# Mutating a minibinder against very short patch repair endonuclease

The surface this binder covers is a patch of loops and neighboring helices, rich in aromatic side chains and dotted with positive charges. It belongs to very short patch repair endonuclease, a bacterial DNA repair enzyme.

Target sequence: MTDVHSKKVRSFNMSQIKGKNTKPEVLVRKFLFSKGFRFRLHDKKLLGKPDIILPKYKTVIFVHGCFWHCHNGCKYFVVPKTRTDWWLNKLQTNRKKDEENENLLVERGWKVLTIWECELKSKTKEVTLVKLEEELWRSLNQSQ

Starting minibinder, 78 residues: QTVEELYERLLRKAKDFSPKMAKKLEEKRAEILEGDSDGKKNKKKIQIEIKEEFMEEYDEEELEEGDEFFSELALAAQ

In silico complex, binder last:
């Protein structure tokens, strides 16, 4: 059994996802589960502690908060004007660590997908999740 | 959005990740909502200067959980 995905079998009603009261990573996991994907949560041995790990697809997913992970160009990322040096040092350290972990994961053969929390807000949520699903199907087909 | 609506959102987010921050916001409520002698323009500025004093007391997981709170606060301070 080498390819089992089918679009017409995995219909999903987006209104079933609780938007405002659900943590972004939980929303992504519920969507993936509803589409039949198998995944693991957290692996202490895997660099960067990805939010979702899909070994069958050799893919990890990070669900990043836009402020904490410095989403450039995003309206939700603004460096605070109080204690600015403290914040800049903290945020730059986070960005450097994110880049290093992603590079190492890629070197070890992982596909790394990043979803920003702003992309999961109601206006773009459906498009973002559909694109994620399509990326995973593409990864499986290429690895087979 | 009004200053009161912004305050309520900030308080709700603070309760999710930091009881200390939520308590500070509650103690400052009257100052935040009623404290202008200059008119309506000063009501739009939220000056929650004490939030940064607690950054050294939180571990990184707690700070990450406060992502939306810090984003909203930084935007309101522009």
């Amino acid at each position: 059994m080498t390819d089992v995905h089918s679009k017409k079998v995995r219909s999903f009603n987006m209104s079933q996802i609780k938007g405002k009261n659900t943590k972004p990573e939980v929303l992504v996991r519920k969507f993936l589960f509803s589409k039949g994907f198998r995944f693991r949560l957290h692996d202490k041995k895997l660099l960067g502690k990805p939010d979702i790990i899909l070994p069958k697809y050799k893919t990890v997913i990070f669900v990043h908060g836009c402020f904490w992970h410095c989403h450039n160009g995003c309206k939700y990322f603004v460096v605070p004007k109080t204690r600015t040096d403290w914040w800049l040092n903290k945020l730059q350290t986070n960005r450097k660590k994110d880049e290093e972990n992603e590079n190492l994961l890629v070197e070890r053969g992982w596909k790394v997908l990043t979803i920003w929390e702003c992309e999961l807000k109601s206006k773009t949520k459906e498009v973002t999740l559909v694109k994620l699903e399509e990326e995973l199907w593409r990864s499986l087909n290429q690895s087979q | 959005q009004t200053v009161e609506e912004l305050y309520e959102r900030l308080l709700r987010k603070a309760k999710d990740f930091s009881p200390k921050m939520a308590k500070k916001l509650e103690e400052k409520r009257a100052e935040i909502l009623e404290g202008d002698s200059d008119g309506k323009k000063n009501k739009k500025k939220i000056q929650i200067e004490i939030k940064e004093e607690f950054m050294e007391e939180y571990d990184e997981e707690e700070l990450e959980e406060g992502d939306e709170f810090f984003s909203e606060l930084a935007l309101a301070a522009q």

All structures and binding effects here are predicted by computation, not measured. Each mutant is made from, and compared with, the best design so far, called the parent. Mutations are always in the binder.

## E64M and Q78Y

Problem: In predicted binding, is the E64M/Q78Y mutant an improvement or a regression?

Solution: A regression. In the parent, binder Glu64 rests on target Trp68 and hydrogen-bonds to His69, while the binder's terminal Gln78 touches target Val78. Methionine cannot keep that hydrogen bond, which may matter, but the mutant has no reliable pose and neither mutation is isolated.

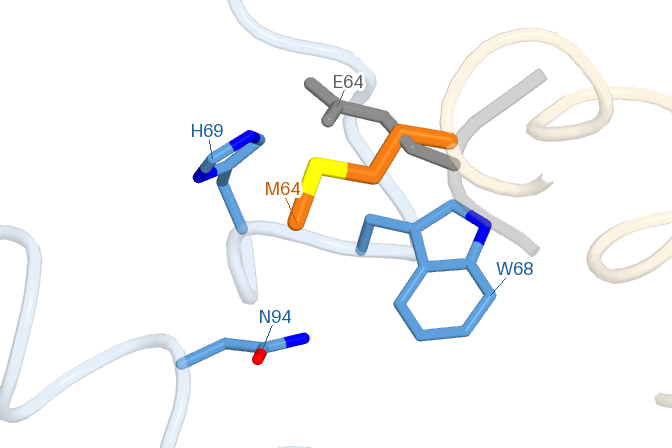
E64M near target Trp68, His69 and Asn94, with the old side chain gray, the new one orange and target residues blue. Only one of the repeated predictions is pictured each time, with dashes for its possible hydrogen bonds; the text goes by what most predictions agree on, which may be fewer bonds.

## E56L and A74V

Problem: What would you expect E56L with A74V to do to binding strength?

Solution: Probably weaken it greatly. Binder Glu56, in helix 4, has no steady target contact, whereas Ala74, in helix 5, sits against target Val78 and Pro80. Branched valine may crowd that spot, though without a trustworthy pose the cause stays uncertain.

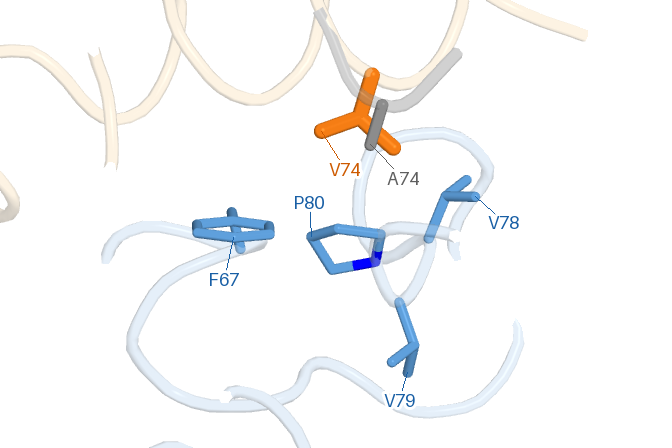
A74V beside target Phe67, Val78, Val79 and Pro80.

## E68N and A74G

Problem: What is the expected binding outcome of E68N with A74G?

Solution: Probably much diminished binding, with no convincing placement on the target. Binder Glu68 forms a salt bridge with target Lys121, although it also lies near the like-charged Glu117. Asparagine removes that charge, while glycine takes away the methyl group of binder Ala74 and may loosen helix 5. Either could be responsible.

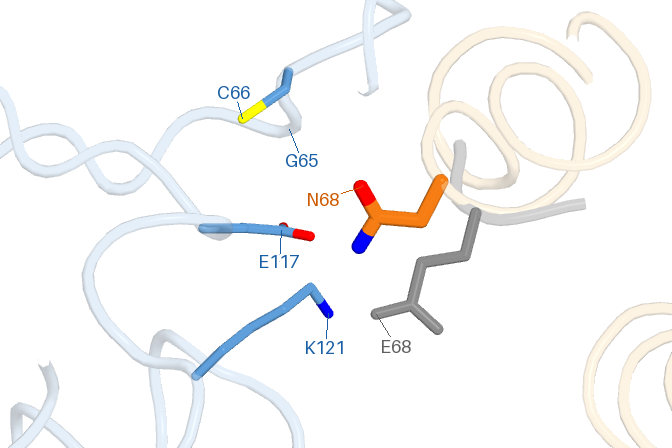
E68N overlaid on the parent's pose, near target Glu117 and Lys121.

## M55F

Problem: What does M55F do to modelled binding?

Solution: It greatly enhances predicted binding, and this mutant becomes the parent. In helix 4, binder Met55 leans on target Trp86; Phe55 instead meets target Pro80, Thr82 and Trp87. The rigid ring plausibly fits better between proline and tryptophan. Binder Glu57 also gains a salt bridge to target Arg83 and packs against Arg83 and Trp86.

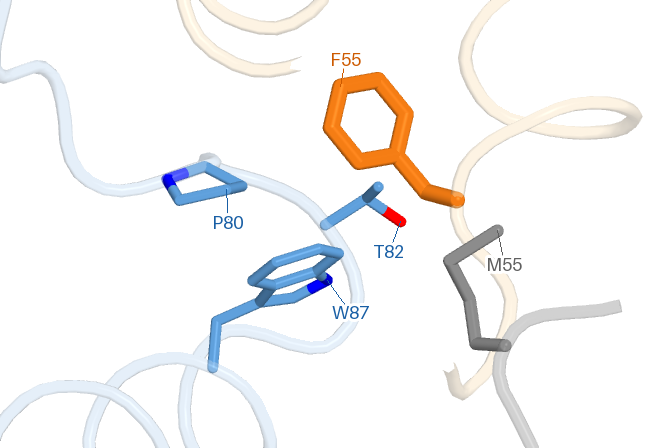
M55F with the binders overlaid, near target Pro80, Thr82 and Trp87.

## E65S and D67S

Problem: Is E65S with D67S a predicted improvement or a regression over the parent?

Solution: A regression. In helix 5, binder Asp67 hydrogen-bonds to the backbone of target Cys66, Phe67 and Trp68, a loop that Ser67 only grazes here. Binder position 65 has no steady contact either way, so the lost bonds are the likelier cause. Binder Phe55 also lets go of target Thr82, and binder Glu57 of target Arg83.

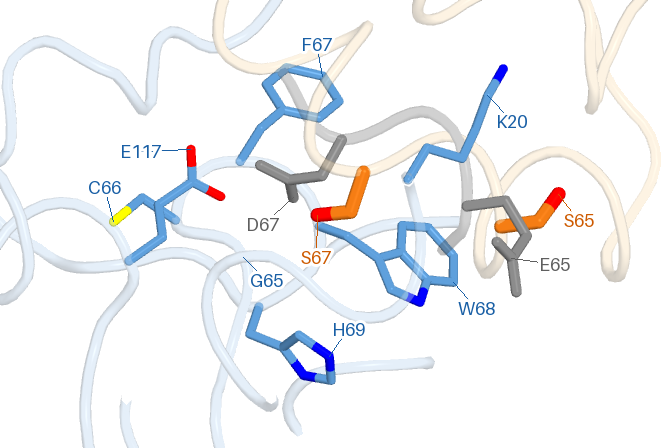
D67S and E65S, with target Gly65 through His69 and Glu117.

## L63Y and F70I

Problem: What, if anything, should L63Y with F70I do to binding strength?

Solution: Probably weaken it sharply. Both positions face aromatic rings from helix 5: binder Leu63 contacts target Trp68 and Trp87, and binder Phe70 contacts target Phe67 and Trp87. Tyrosine may be too bulky, and isoleucine lacks phenylalanine's flat face. No dependable pose emerges to separate these explanations.

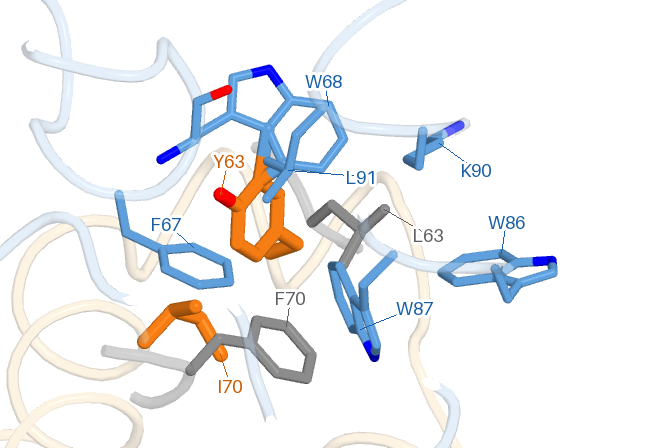
L63Y and F70I among target Phe67, Trp68, Trp86 and Trp87.

## E60D and E61Q

Problem: What binding outcome is expected from E60D with E61Q?

Solution: Probably improved binding, and both mutations are carried forward. Binder Asp60, in helix 5, keeps the glutamate's contact with target Trp68 and its salt bridges to Lys90 and Lys97. Binder position 61 makes no lasting contact before or after. The contacts do not explain the gain, and neither mutation can take sole credit.

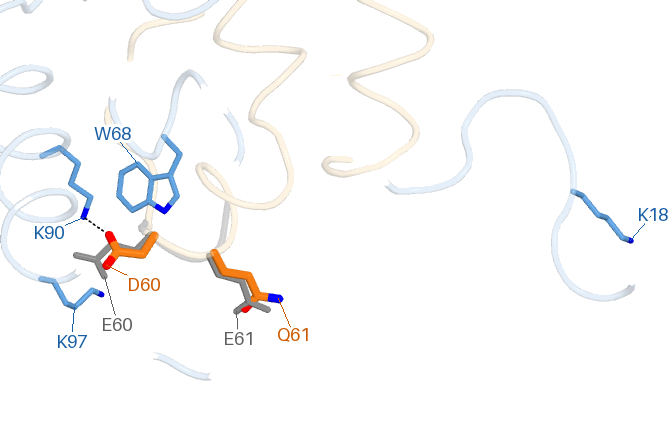
E60D and E61Q with target Lys18, Trp68, Lys90 and Lys97.

## D67S

Problem: What does D67S alone do to modelled binding?

Solution: It impairs predicted binding. Binder Ser67 still hydrogen-bonds to the backbone of target Phe67 and Trp68, but loses aspartate's bond to Cys66 and its packing against Phe67. Binder Glu64 gains a hydrogen bond to target His69, apparently too little compensation. A carboxylate seems to suit this loop better than a hydroxyl, despite the nearby negative charge of target Glu117.

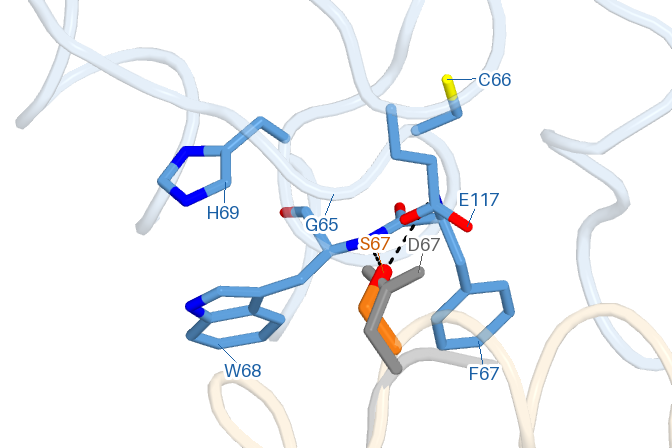
D67S beside target Gly65 through His69 and Glu117.

## L63F and E64Q

Problem: For predicted binding, is L63F with E64Q an improvement or a regression?

Solution: A large regression. Binder Phe63 keeps leucine's contacts with target Trp68 and Trp87 but loses Lys90, while binder Gln64 stays against target Trp68. Farther away, binder Phe55 loses target Thr82, and binder Glu57 loses its salt bridge to target Arg83 and its contact with Trp86. The larger ring might shift the binder, though the lost charge at position 64 could also contribute.

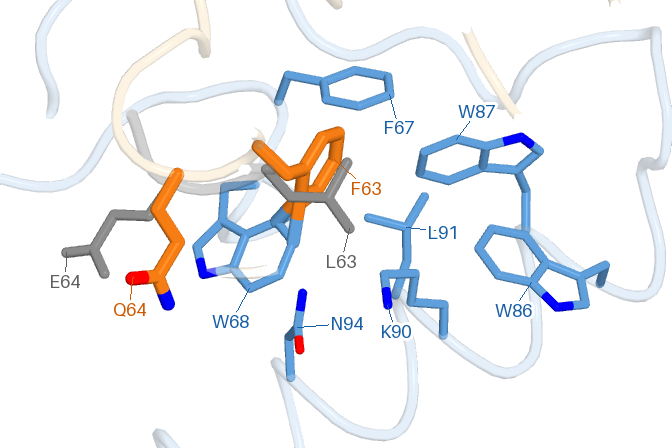
L63F and E64Q near target Trp68, Trp86, Trp87 and Lys90.

## S71W

Problem: What would you expect S71W to do to binding strength?

Solution: Probably weaken it severely. Binder Ser71, in helix 5, lies against target Phe67 and hydrogen-bonds to the backbone of Tyr76. Tryptophan removes the hydroxyl and likely needs more room than is available; the mutant cannot be placed with confidence.

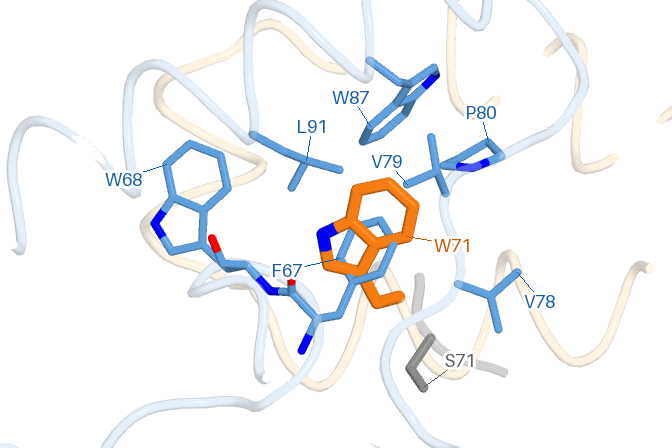
S71W overlaid on the parent's pose, near target Phe67, Val78, Pro80 and Trp87.

## A74K

Problem: What is the expected binding outcome of A74K?

Solution: Probably much diminished binding, again without a reliable pose. In this parent, binder Ala74 nestles against target Val78. A long, charged lysine is presumably a poor match for such a close, nonpolar contact.

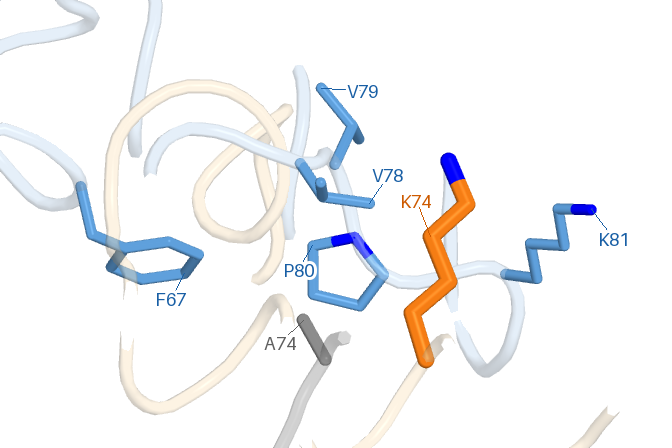
A74K overlaid on the parent's pose, near target Val78 through Lys81.

## L75E

Problem: How does L75E affect modelled binding?

Solution: It strongly impairs predicted binding. Binder Leu75, in helix 5, also covers target Val78. The mutant's arrangement is uncertain, but glutamate would replace a hydrophobic contact with a charge that valine cannot satisfy.

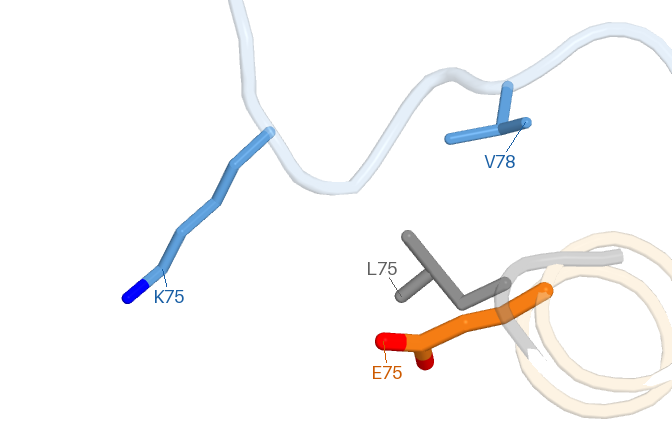
L75E beside target Lys75 and Val78.

## L63D and D67S

Problem: Is L63D with D67S predicted to be an improvement or a regression?

Solution: A large regression, leaving no credible pose. The mutations remove binder Leu63, which contacts target Trp68, Trp87 and Lys90, and the loop-binding carboxylate of binder Asp67. D67S alone costs less on this same parent, so L63D appears to add damage, probably by putting a charge against the tryptophans.

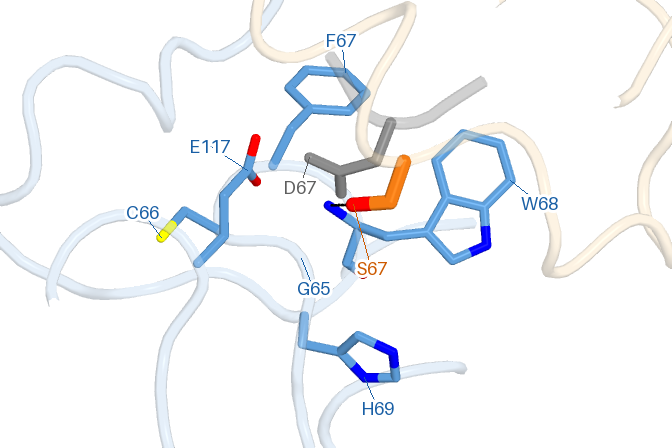
The D67S site with target Gly65 through His69 and Glu117.

## S71P

Problem: What, if anything, should S71P do to binding strength?

Solution: Probably weaken it greatly. Proline cannot reproduce the hydrogen bond from binder Ser71 to the backbone of target Tyr76, and it may kink helix 5 where it meets target Phe67. With no settled pose, both remain inferences.

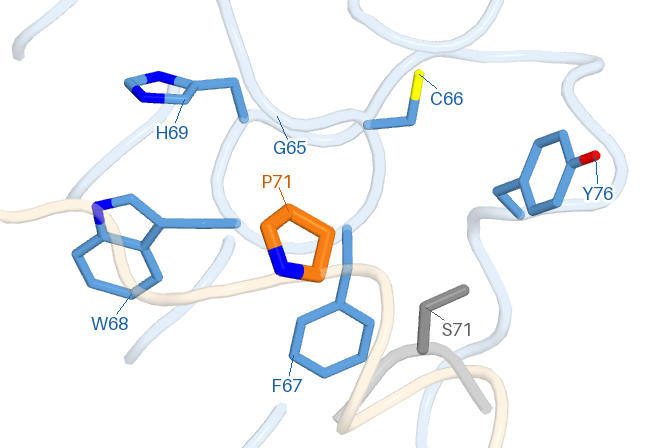
S71P overlaid on the parent's pose, near target Phe67 and Tyr76.

## E65S

Problem: What binding outcome is expected from E65S alone?

Solution: Probably improved binding, making this mutant the parent. Neither side chain at this helix 5 position steadily touches the target, so the effect seems indirect. Binder Glu52 gains a hydrogen bond to target Thr82 and contact with Arg83. Binder Phe55 trades target Pro80 and Thr82 for Trp86, and binder Glu57 loses its salt bridge to target Arg83. These mixed shifts leave the cause unclear, but the result suggests D67S was the liability in the earlier E65S/D67S pair.

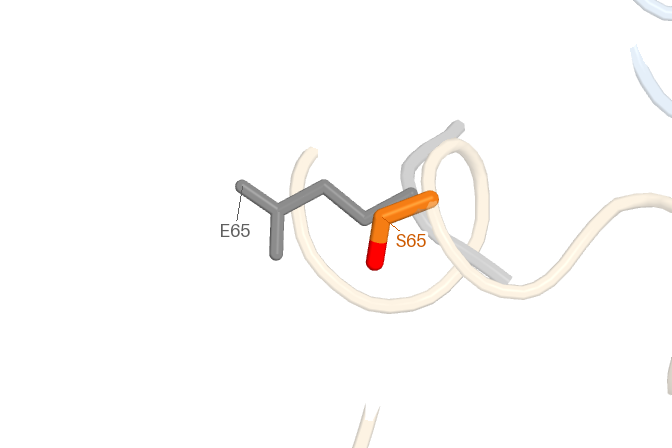
E65S, with no target residue close enough to draw.

## I48D

Problem: What does I48D do to modelled binding?

Solution: It impairs predicted binding, so the parent stays. Binder position 48, in helix 3, has no steady target contact with either residue. Yet binder Glu52 loses target Thr82 and Arg83, binder Phe55 swaps target Trp86 for Pro80 and a backbone hydrogen bond to Arg83, and binder Glu57 picks up target Trp86. Aspartate may disturb the binder's own packing, though these contacts cannot establish that.

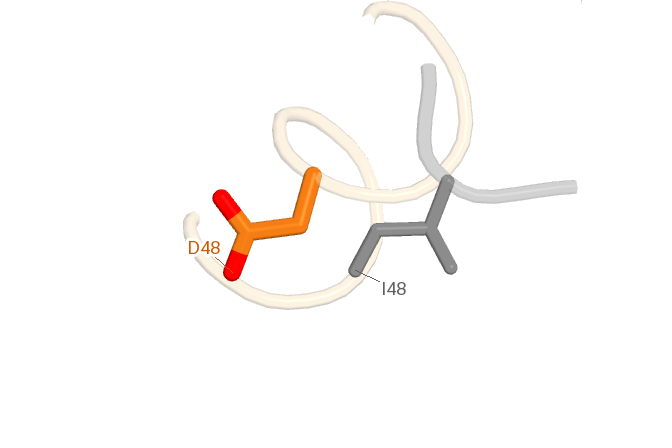
I48D with the binders overlaid and no target residue close enough to draw.

## What this target wants from a binder

The best design carries M55F, E60D, E61Q and E65S. It is predicted to bind far better than the starting design, with a confidently modelled interface.

Final sequence: QTVEELYERLLRKAKDFSPKMAKKLEEKRAEILEGDSDGKKNKKKIQIEIKEEFFEEYDDQELESGDEFFSELALAAQ

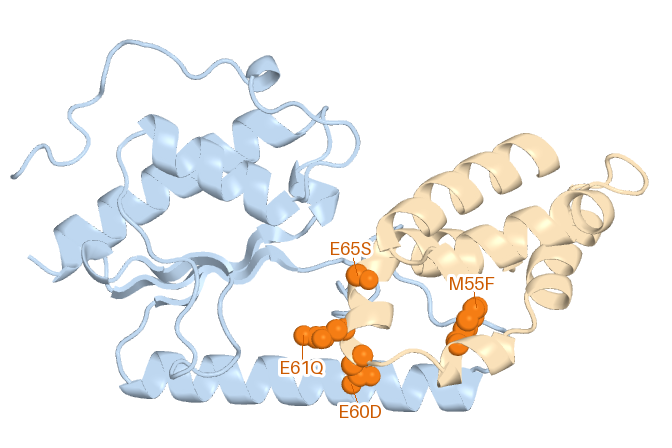
The final complex, with the target pale blue, the binder pale orange and side chains that differ from the start as orange spheres.

The predictions favor well-fitted hydrophobic side chains against the target's Phe67, Trp68, Trp86 and Trp87. On the binder, that means phenylalanine at 55, the clearest single gain, along with Leu63 and Phe70, although those two are only tested in paired mutations. Against target Val78 and Pro80, they favor a small alanine at binder position 74 and a nonpolar leucine at 75.

They also favor short polar side chains that bond to the target's backbone, namely binder Asp67 and Ser71. Around these, the best design pairs acids with the target's positive charges: binder Glu56 with Arg83, Asp60 with Lys90, and Glu68 with Lys121. Binder Glu64 adds a hydrogen bond to target His69.

The models argue against bulk or proline at binder position 71, serine at 67, and charges in place of the nonpolar residues at 63, 74 and 75. Positions off the interface count too: predicted binding prefers serine to glutamate at 65, and isoleucine to aspartate at 48.